Student: Which surface of the target does this minibinder cover?

Tutor: A largely helical face of a HEPN domain-containing protein from Pyrobaculum, where nonpolar side chains lie among several charged ones. Every structure and binding outcome here is computed, and none is measured.

Student: The target sequence is MLDGAASELLKKVSEACRDEAFYRAHRDICIAARLALLNVKGGGVKLRPSLLRLESLSDKKAASYVLREIRREVGPVTDGESLKRAAAALVYRRLAERL

The starting binder is SEAEEILKALFSAYYSILRELKESDNSVETIARNFLVLEKLKNAIIGIIKRNGISKEEAIKISKEAQ

This is the structural model for those sequences.
Amino acid sequence: MLDGAASELLKKVSEACRDEAFYRAHRDICIAARLALLNVKGGGVKLRPSLLRLESLSDKKAASYVLREIRREVGPVTDGESLKRAAAALVYRRLAERL
Amino acid sequence: SEAEEILKALFSAYYSILRELKESDNSVETIARNFLVLEKLKNAIIGIIKRNGISKEEAIKISKEAQ
């Protein structure tokens, strides 16, 4: 569950993102704040594909793309539990490599 | 600073969603959506670190504070 102070700050950021000039200057932060607020609110709010700018991709195509990315990085993965652990490890590793 | 406060909030959201990925329903759709959201959070985290000249040591400290 997202910390209340973090949630409030991200809401302020999201409000600032309503300004076109601010959005264009800080696009990465604006997208991330919006998705974070929608994704973690109440611990289970499902995101519509349009909020990820993947509307043109079917769920199968989006899932196929992500699965291919994960398998390319960590090798063959055949079950859902292994897949989510591999996805979590990959995302964390990619963040750590960039720090 | 304001940038560091925003960074801490982005790390908090990142770890919250990472926990949800680990604990959530294992549908490929759910995994894909959470993975993509986490990638967007990573981009913002790295972007704010780079633009504000935040050191690796300070970023790691803020990351730990947010976990």

The first candidate makes two substitutions in the binder, Y14I and K42I. What do the old residues touch?

Tutor: Y14 rests on the target's V91 and L95 and hydrogen-bonds to the V91 backbone. K42 lies against the target's R94 and L95, near the like charge of R98. Computed binding goes down sharply, and no reliable pose emerges. Two short, branched side chains may leave gaps around L95, though either could be responsible.

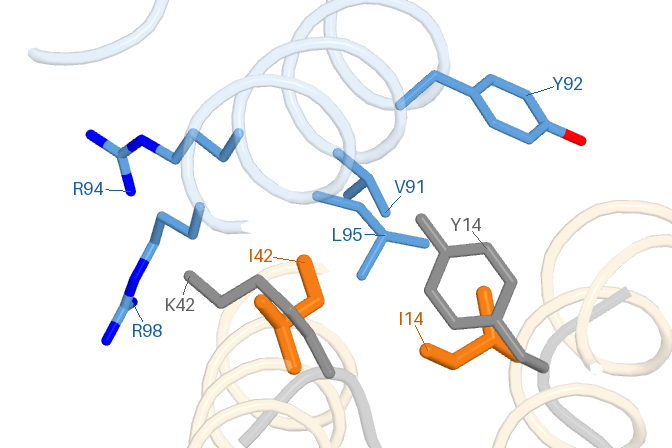
Y14I and K42I beside the target's V91, R94, L95 and R98, with old side chains in gray, new ones in orange and target residues in blue. These views use one predicted model apiece and draw its polar contacts as dashes; the description keeps to bonds found in a majority of the models.

Student: What about A59L, in the binder's third helix?

Tutor: A59 makes no lasting contact with the target. The candidate comes out far behind in the prediction, with its placement uncertain. Contacts don't explain this; leucine might crowd the binder's own fold.

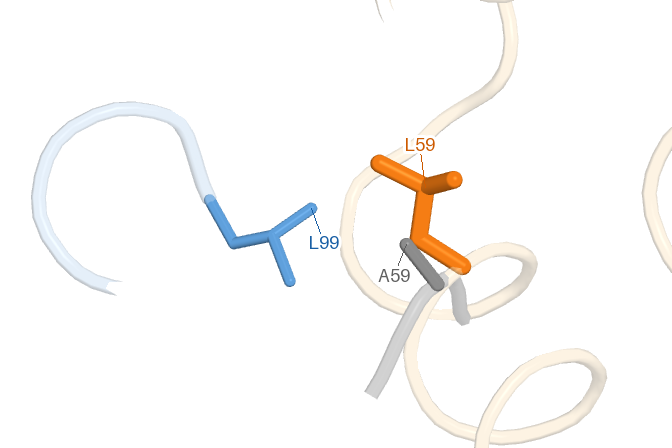
A59L with the target's L99.

Student: And L38W, in the second helix?

Tutor: L38 sits against the target's V91. With tryptophan, predicted affinity decreases steeply and the model finds no convincing complex. The double ring is probably too large for the space.

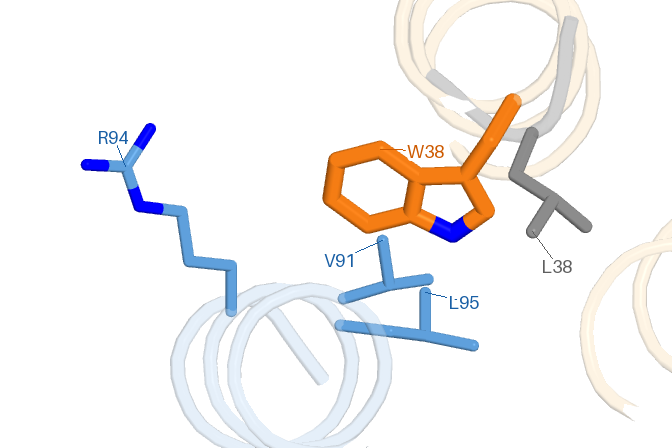
L38W beside the target's V91, R94 and L95.

Student: How does F11M fare?

Tutor: F11, in the first helix, only grazes the target's L95 and L99. The variant is expected to be a much weaker binder and has no dependable pose. Such light contact hardly accounts for that, so perhaps the ring helps hold the binder's helices together.

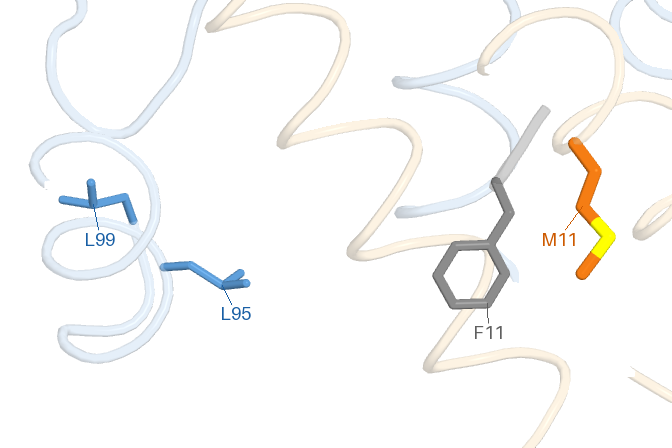
F11M near the target's L95 and L99.

Student: What happens with E39F and I48V together?

Tutor: E39 forms a salt bridge with the target's R94, and I48 leans on the target's I29. In the prediction, the pair scores far below the starting design, without a settled pose. Phenylalanine cannot form that bridge and valine has less reach than isoleucine, so both are suspects.

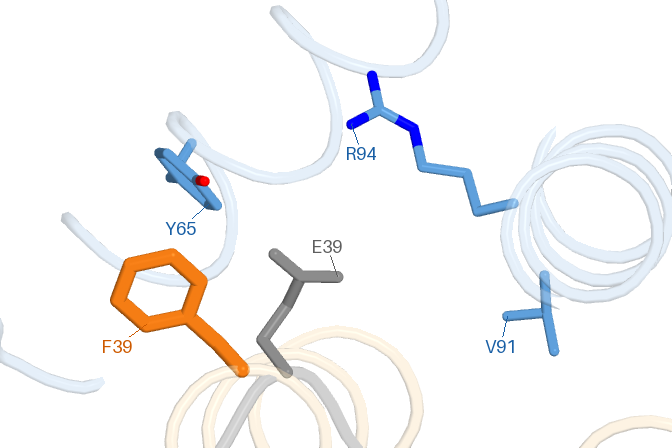
E39F beside the target's Y65, V91 and R94.

Student: Next come A32Y and L36Y.

Tutor: The binder's A32 nestles against the target's A63 and V66, and L36 also meets V66. Computed binding goes down heavily, leaving no trustworthy arrangement. Two tyrosines likely overfill a place where the helices run close together.

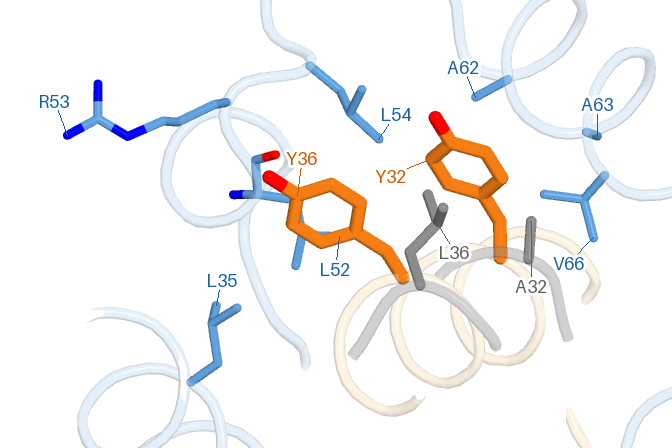
A32Y and L36Y, overlaid on the earlier design's pose, with the target's A62, A63 and V66.

Student: What about E20D with R33K?

Tutor: E20 just brushes the target's N39, and R33 the target's L47. This candidate comes out far behind in the prediction, and its docking is uncertain. Both charges are preserved, and the contacts offer no clear explanation.

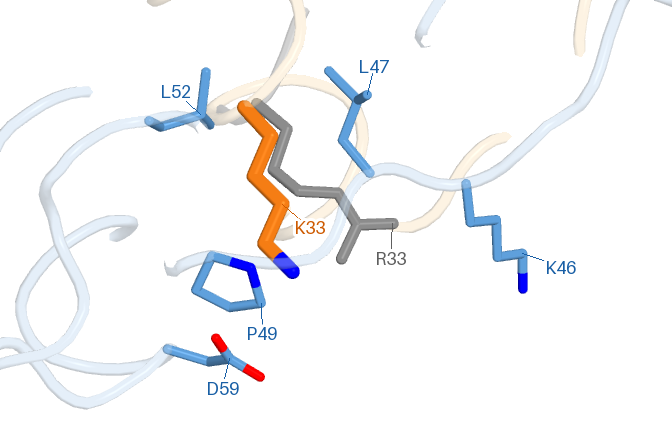
R33K, overlaid on the earlier design's pose, near the target's K46, L47 and D59.

Student: And K22E, at the end of the first helix?

Tutor: K22 touches the target's A88, and its backbone hydrogen-bonds to the target's K84. Predicted affinity increases, making this the best design so far. E22 keeps the backbone bond, while its A88 contact and a bond from the binder's N34 to the target's N39 drop out. A negative charge probably suits the neighborhood of K84 better than another positive one, although no salt bridge appears.

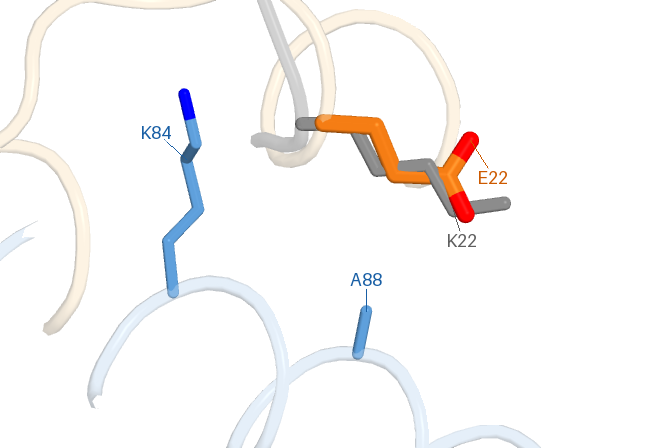
K22E beside the target's K84 and A88.

Student: With K22E carried forward, what do Y14F and L18F do?

Tutor: Y14 has its hydrogen bond and nonpolar contacts at the target's V91 and L95, while L18 rests on the target's A88. Computed binding is about unchanged, so neither substitution is kept. F14 retains the packing without the bond, and F18 touches both A88 and the target's Y92. Elsewhere, the binder's V28 and R33 lose contacts. The hydroxyl seems dispensable, though gains and losses may be cancelling.

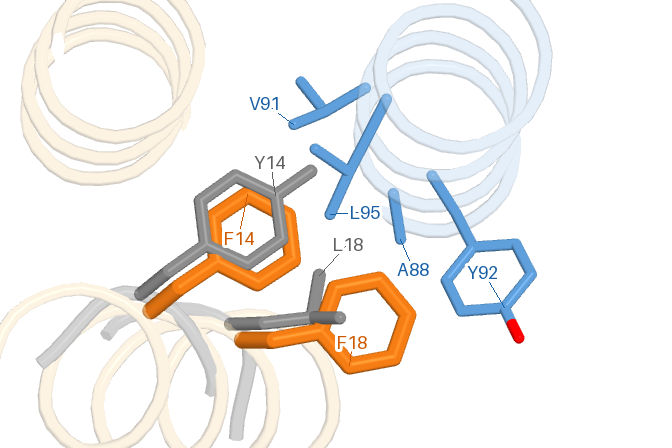
Y14F and L18F among the target's A88, V91, Y92 and L95.

Student: How about I6T?

Tutor: I6, early in the first helix, lies against the target's L9 and V13. The threonine variant is expected to be a far weaker binder, with no credible pose. A smaller, more polar side chain presumably covers that hydrophobic patch poorly.

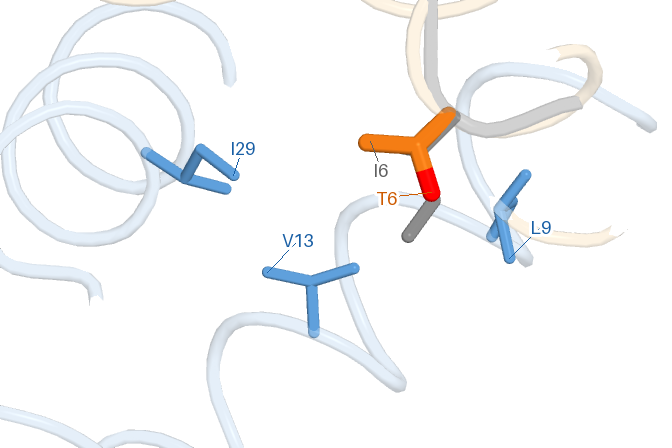
I6T, overlaid on the earlier design's pose, with the target's L9, V13 and I29.

Student: What if Y14F is paired with S24G?

Tutor: Y14 meets the target's V91 and L95 as before, and S24, in the loop after the first helix, bonds through its backbone to the target's K84. The pair comes out ahead in the prediction and joins K22E in the best design so far. F14 keeps the nonpolar contacts, G24 keeps the backbone bond, and the binder's E39 now touches V91 too. Glycine may let the loop turn more easily, but neither substitution appears alone, so the credit cannot be divided.

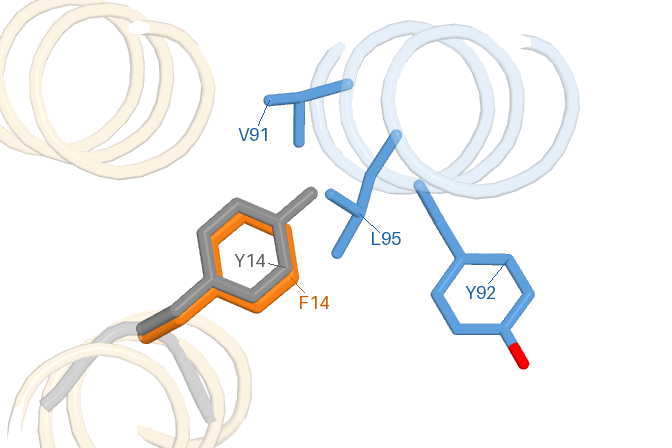
Y14F beside the target's V91, Y92 and L95.

Student: From that design, what do A9S and E20V do?

Tutor: A9 sits against the target's A6 and L10, while E20 only skims the target's N39. Computed binding goes down a long way. S9 touches the target's L9 and L10, and V20 makes no lasting contact. The binder's S16 reaches the target's M1 and L2, but its I6, I17 and A44 each lose a hydrophobic partner. A hydroxyl among leucines, or valine's weaker taste for helices, could be shifting the fit.

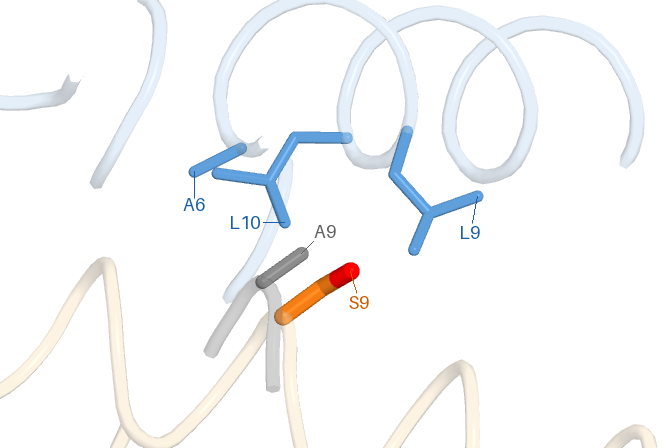
A9S beside the target's A6, L9 and L10.

Student: And T30S, early in the second helix?

Tutor: T30 has no regular partner on the target. Predicted affinity stays about level, and the substitution is not kept. S30 has no partner either. The binder's I17 picks up the target's N39, and its K42 is no longer close to the target's R98, to little net effect. The threonine methyl apparently matters little.

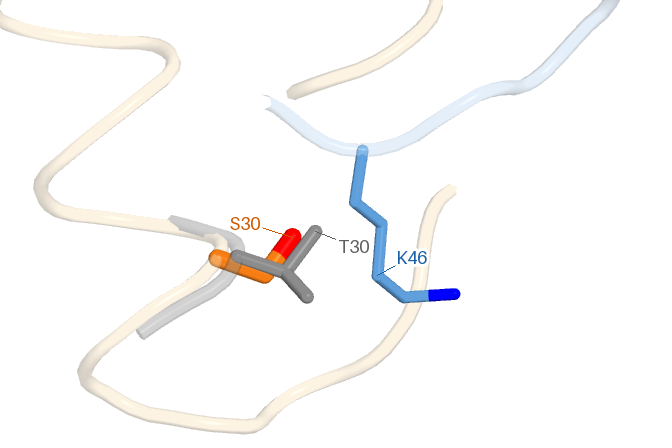
T30S with the target's K46.

Student: What does I6P do?

Tutor: It replaces the isoleucine covering the target's L9 and V13. In the prediction, it scores far below the best design so far. P6 only grazes V13, and the binder's I17 loses the target's V40; new contacts from the binder's A9, S16 and L18 do not compensate. As with threonine, the patch is probably left poorly covered, and proline may also distort the helix.

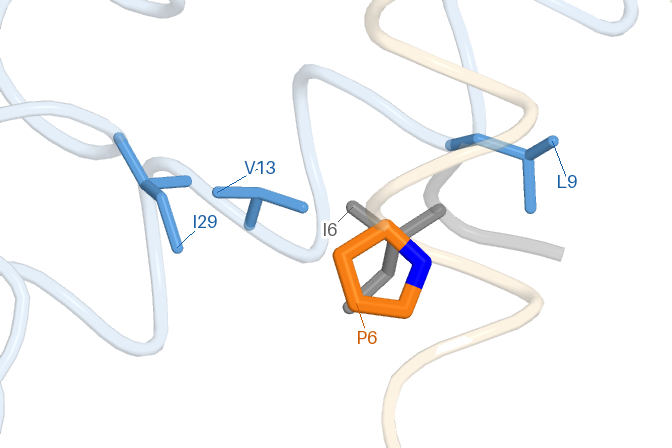
I6P beside the target's L9, V13 and I29.

Student: How do L10Y and I31H fare?

Tutor: The binder's L10 lightly touches the target's L10 and A32, and the binder's I31 fits against the target's G80, L83 and K84. Predicted affinity decreases greatly, and no clear pose remains. Histidine may suit that snug site badly, or tyrosine may crowd the first helix.

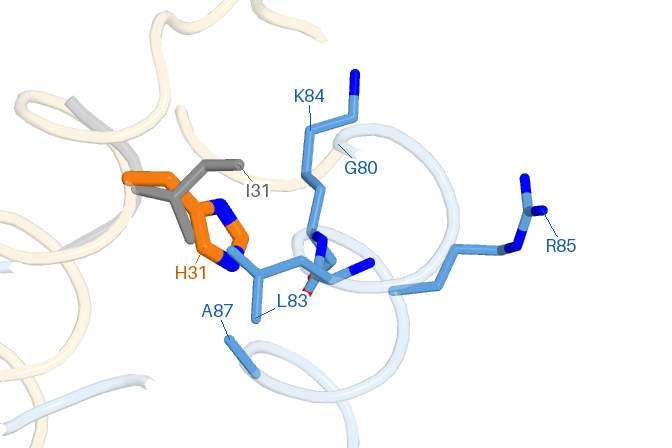
I31H, overlaid on the earlier design's pose, with the target's G80, L83 and K84.

Student: And I6E with A44G?

Tutor: I6 covers the target's L9 and V13, and A44 meets the target's D28 and I29. The candidate is expected to be a much weaker binder and cannot be placed with confidence. A charge on the hydrophobic patch fits the pattern of the other position 6 variants, though glycine could also loosen the second helix.

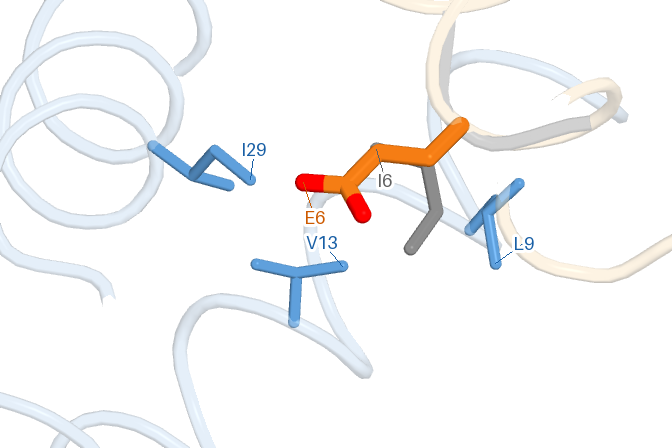
I6E, overlaid on the earlier design's pose, with the target's L9, V13 and I29.

Student: What about L38D?

Tutor: This replaces the leucine resting on the target's V91. Computed binding goes down drastically, with no stable placement. Burying aspartate's charge is likely costly. Taken with tryptophan, this suggests the site needs both nonpolar character and moderate size.

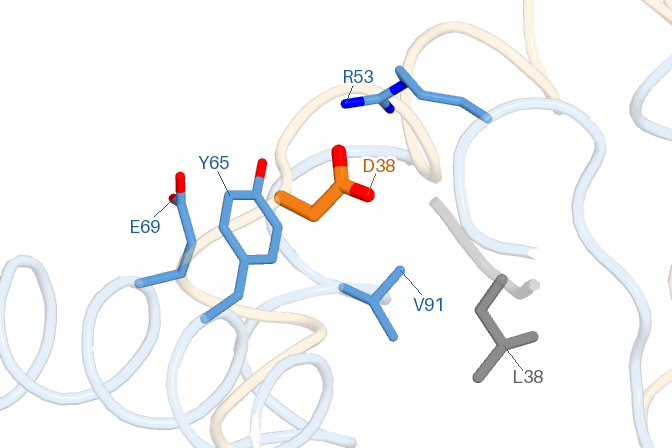
L38D, overlaid on the earlier design's pose, with the target's R53, Y65, E69 and V91.

Student: What happens with G24Q and L36I?

Tutor: G24 makes the backbone bond to the target's K84, and L36 now lies against the target's Y65. The pair comes out behind in the prediction. Q24 keeps the bond, and I36 touches the target's V66 instead. The binder's N26 loses its contact with the target's G80 and its bond to K84, while E39 parts from the target's V91. Glutamine may reshape the loop, but isoleucine could contribute as well.

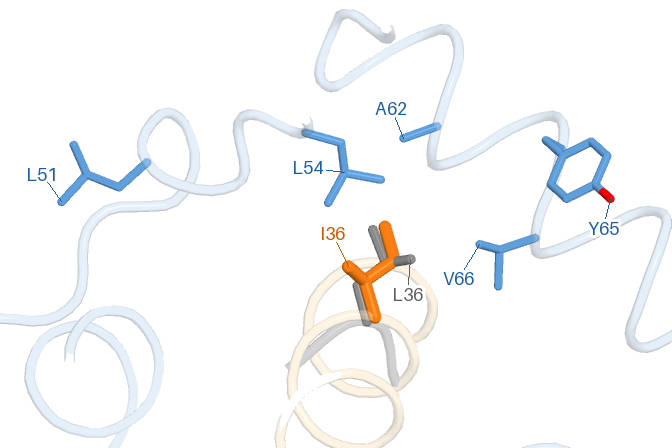
L36I beside the target's A62, Y65 and V66.

Student: And F35W with K56N?

Tutor: F35 sits among the target's V66, A87, L90 and V91, and K56, in the third helix, touches the target's L99. Predicted affinity decreases markedly. Yet W35 keeps all four neighbors and adds the target's I70, while N56 still touches L99 and gains a hydrogen bond to its backbone. The contacts don't explain the result, though the larger ring may strain the pocket.

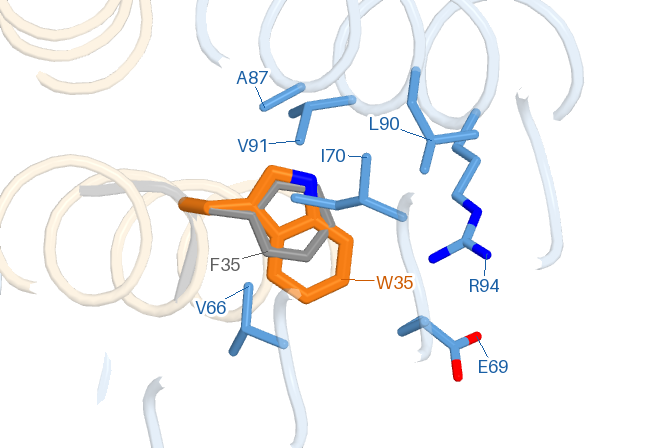
F35W among the target's V66, I70, A87, L90 and V91.

Student: Which design is the best overall?

Tutor: The one carrying K22E, Y14F and S24G. It is expected to be a stronger binder than the starting design, and its interface is modelled with confidence. Its sequence is SEAEEILKALFSAFYSILRELEEGDNSVETIARNFLVLEKLKNAIIGIIKRNGISKEEAIKISKEAQ

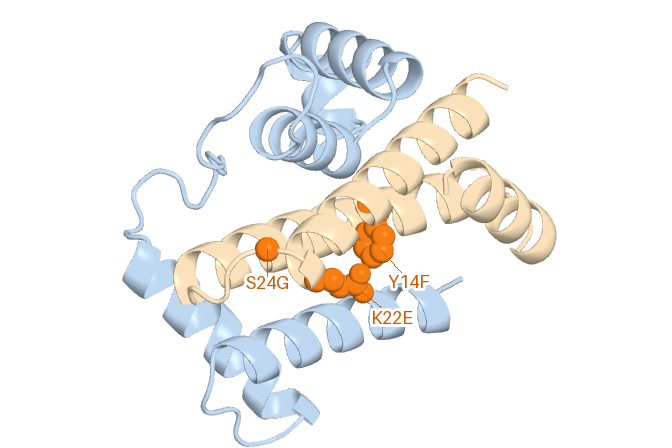
The final complex, with the target in pale blue, the binder in pale orange and side chains that differ from the start as orange spheres.

Student: So what does this target want from a binder?

Tutor: The predictions favor closely fitted nonpolar side chains: isoleucine at binder position 6 over the target's L9 and V13, and leucine at 38 against its V91. Less firmly, since the evidence comes from paired substitutions, they favor phenylalanine or tyrosine at 14, isoleucine at 31, phenylalanine at 35, and alanine at the close approaches of 9, 32 and 44. Near the target's K84 they favor glutamate at 22 and, alongside F14, glycine at 24, with the N26 hydrogen bond intact. The binder's E39 also retains its salt bridge to the target's R94.

They disfavor polar or charged groups on the hydrophobic patches, proline at 6, and bigger rings in sites already filled. They also favor keeping the binder's F11 and A59, which may support its fold despite having little or no contact with the target.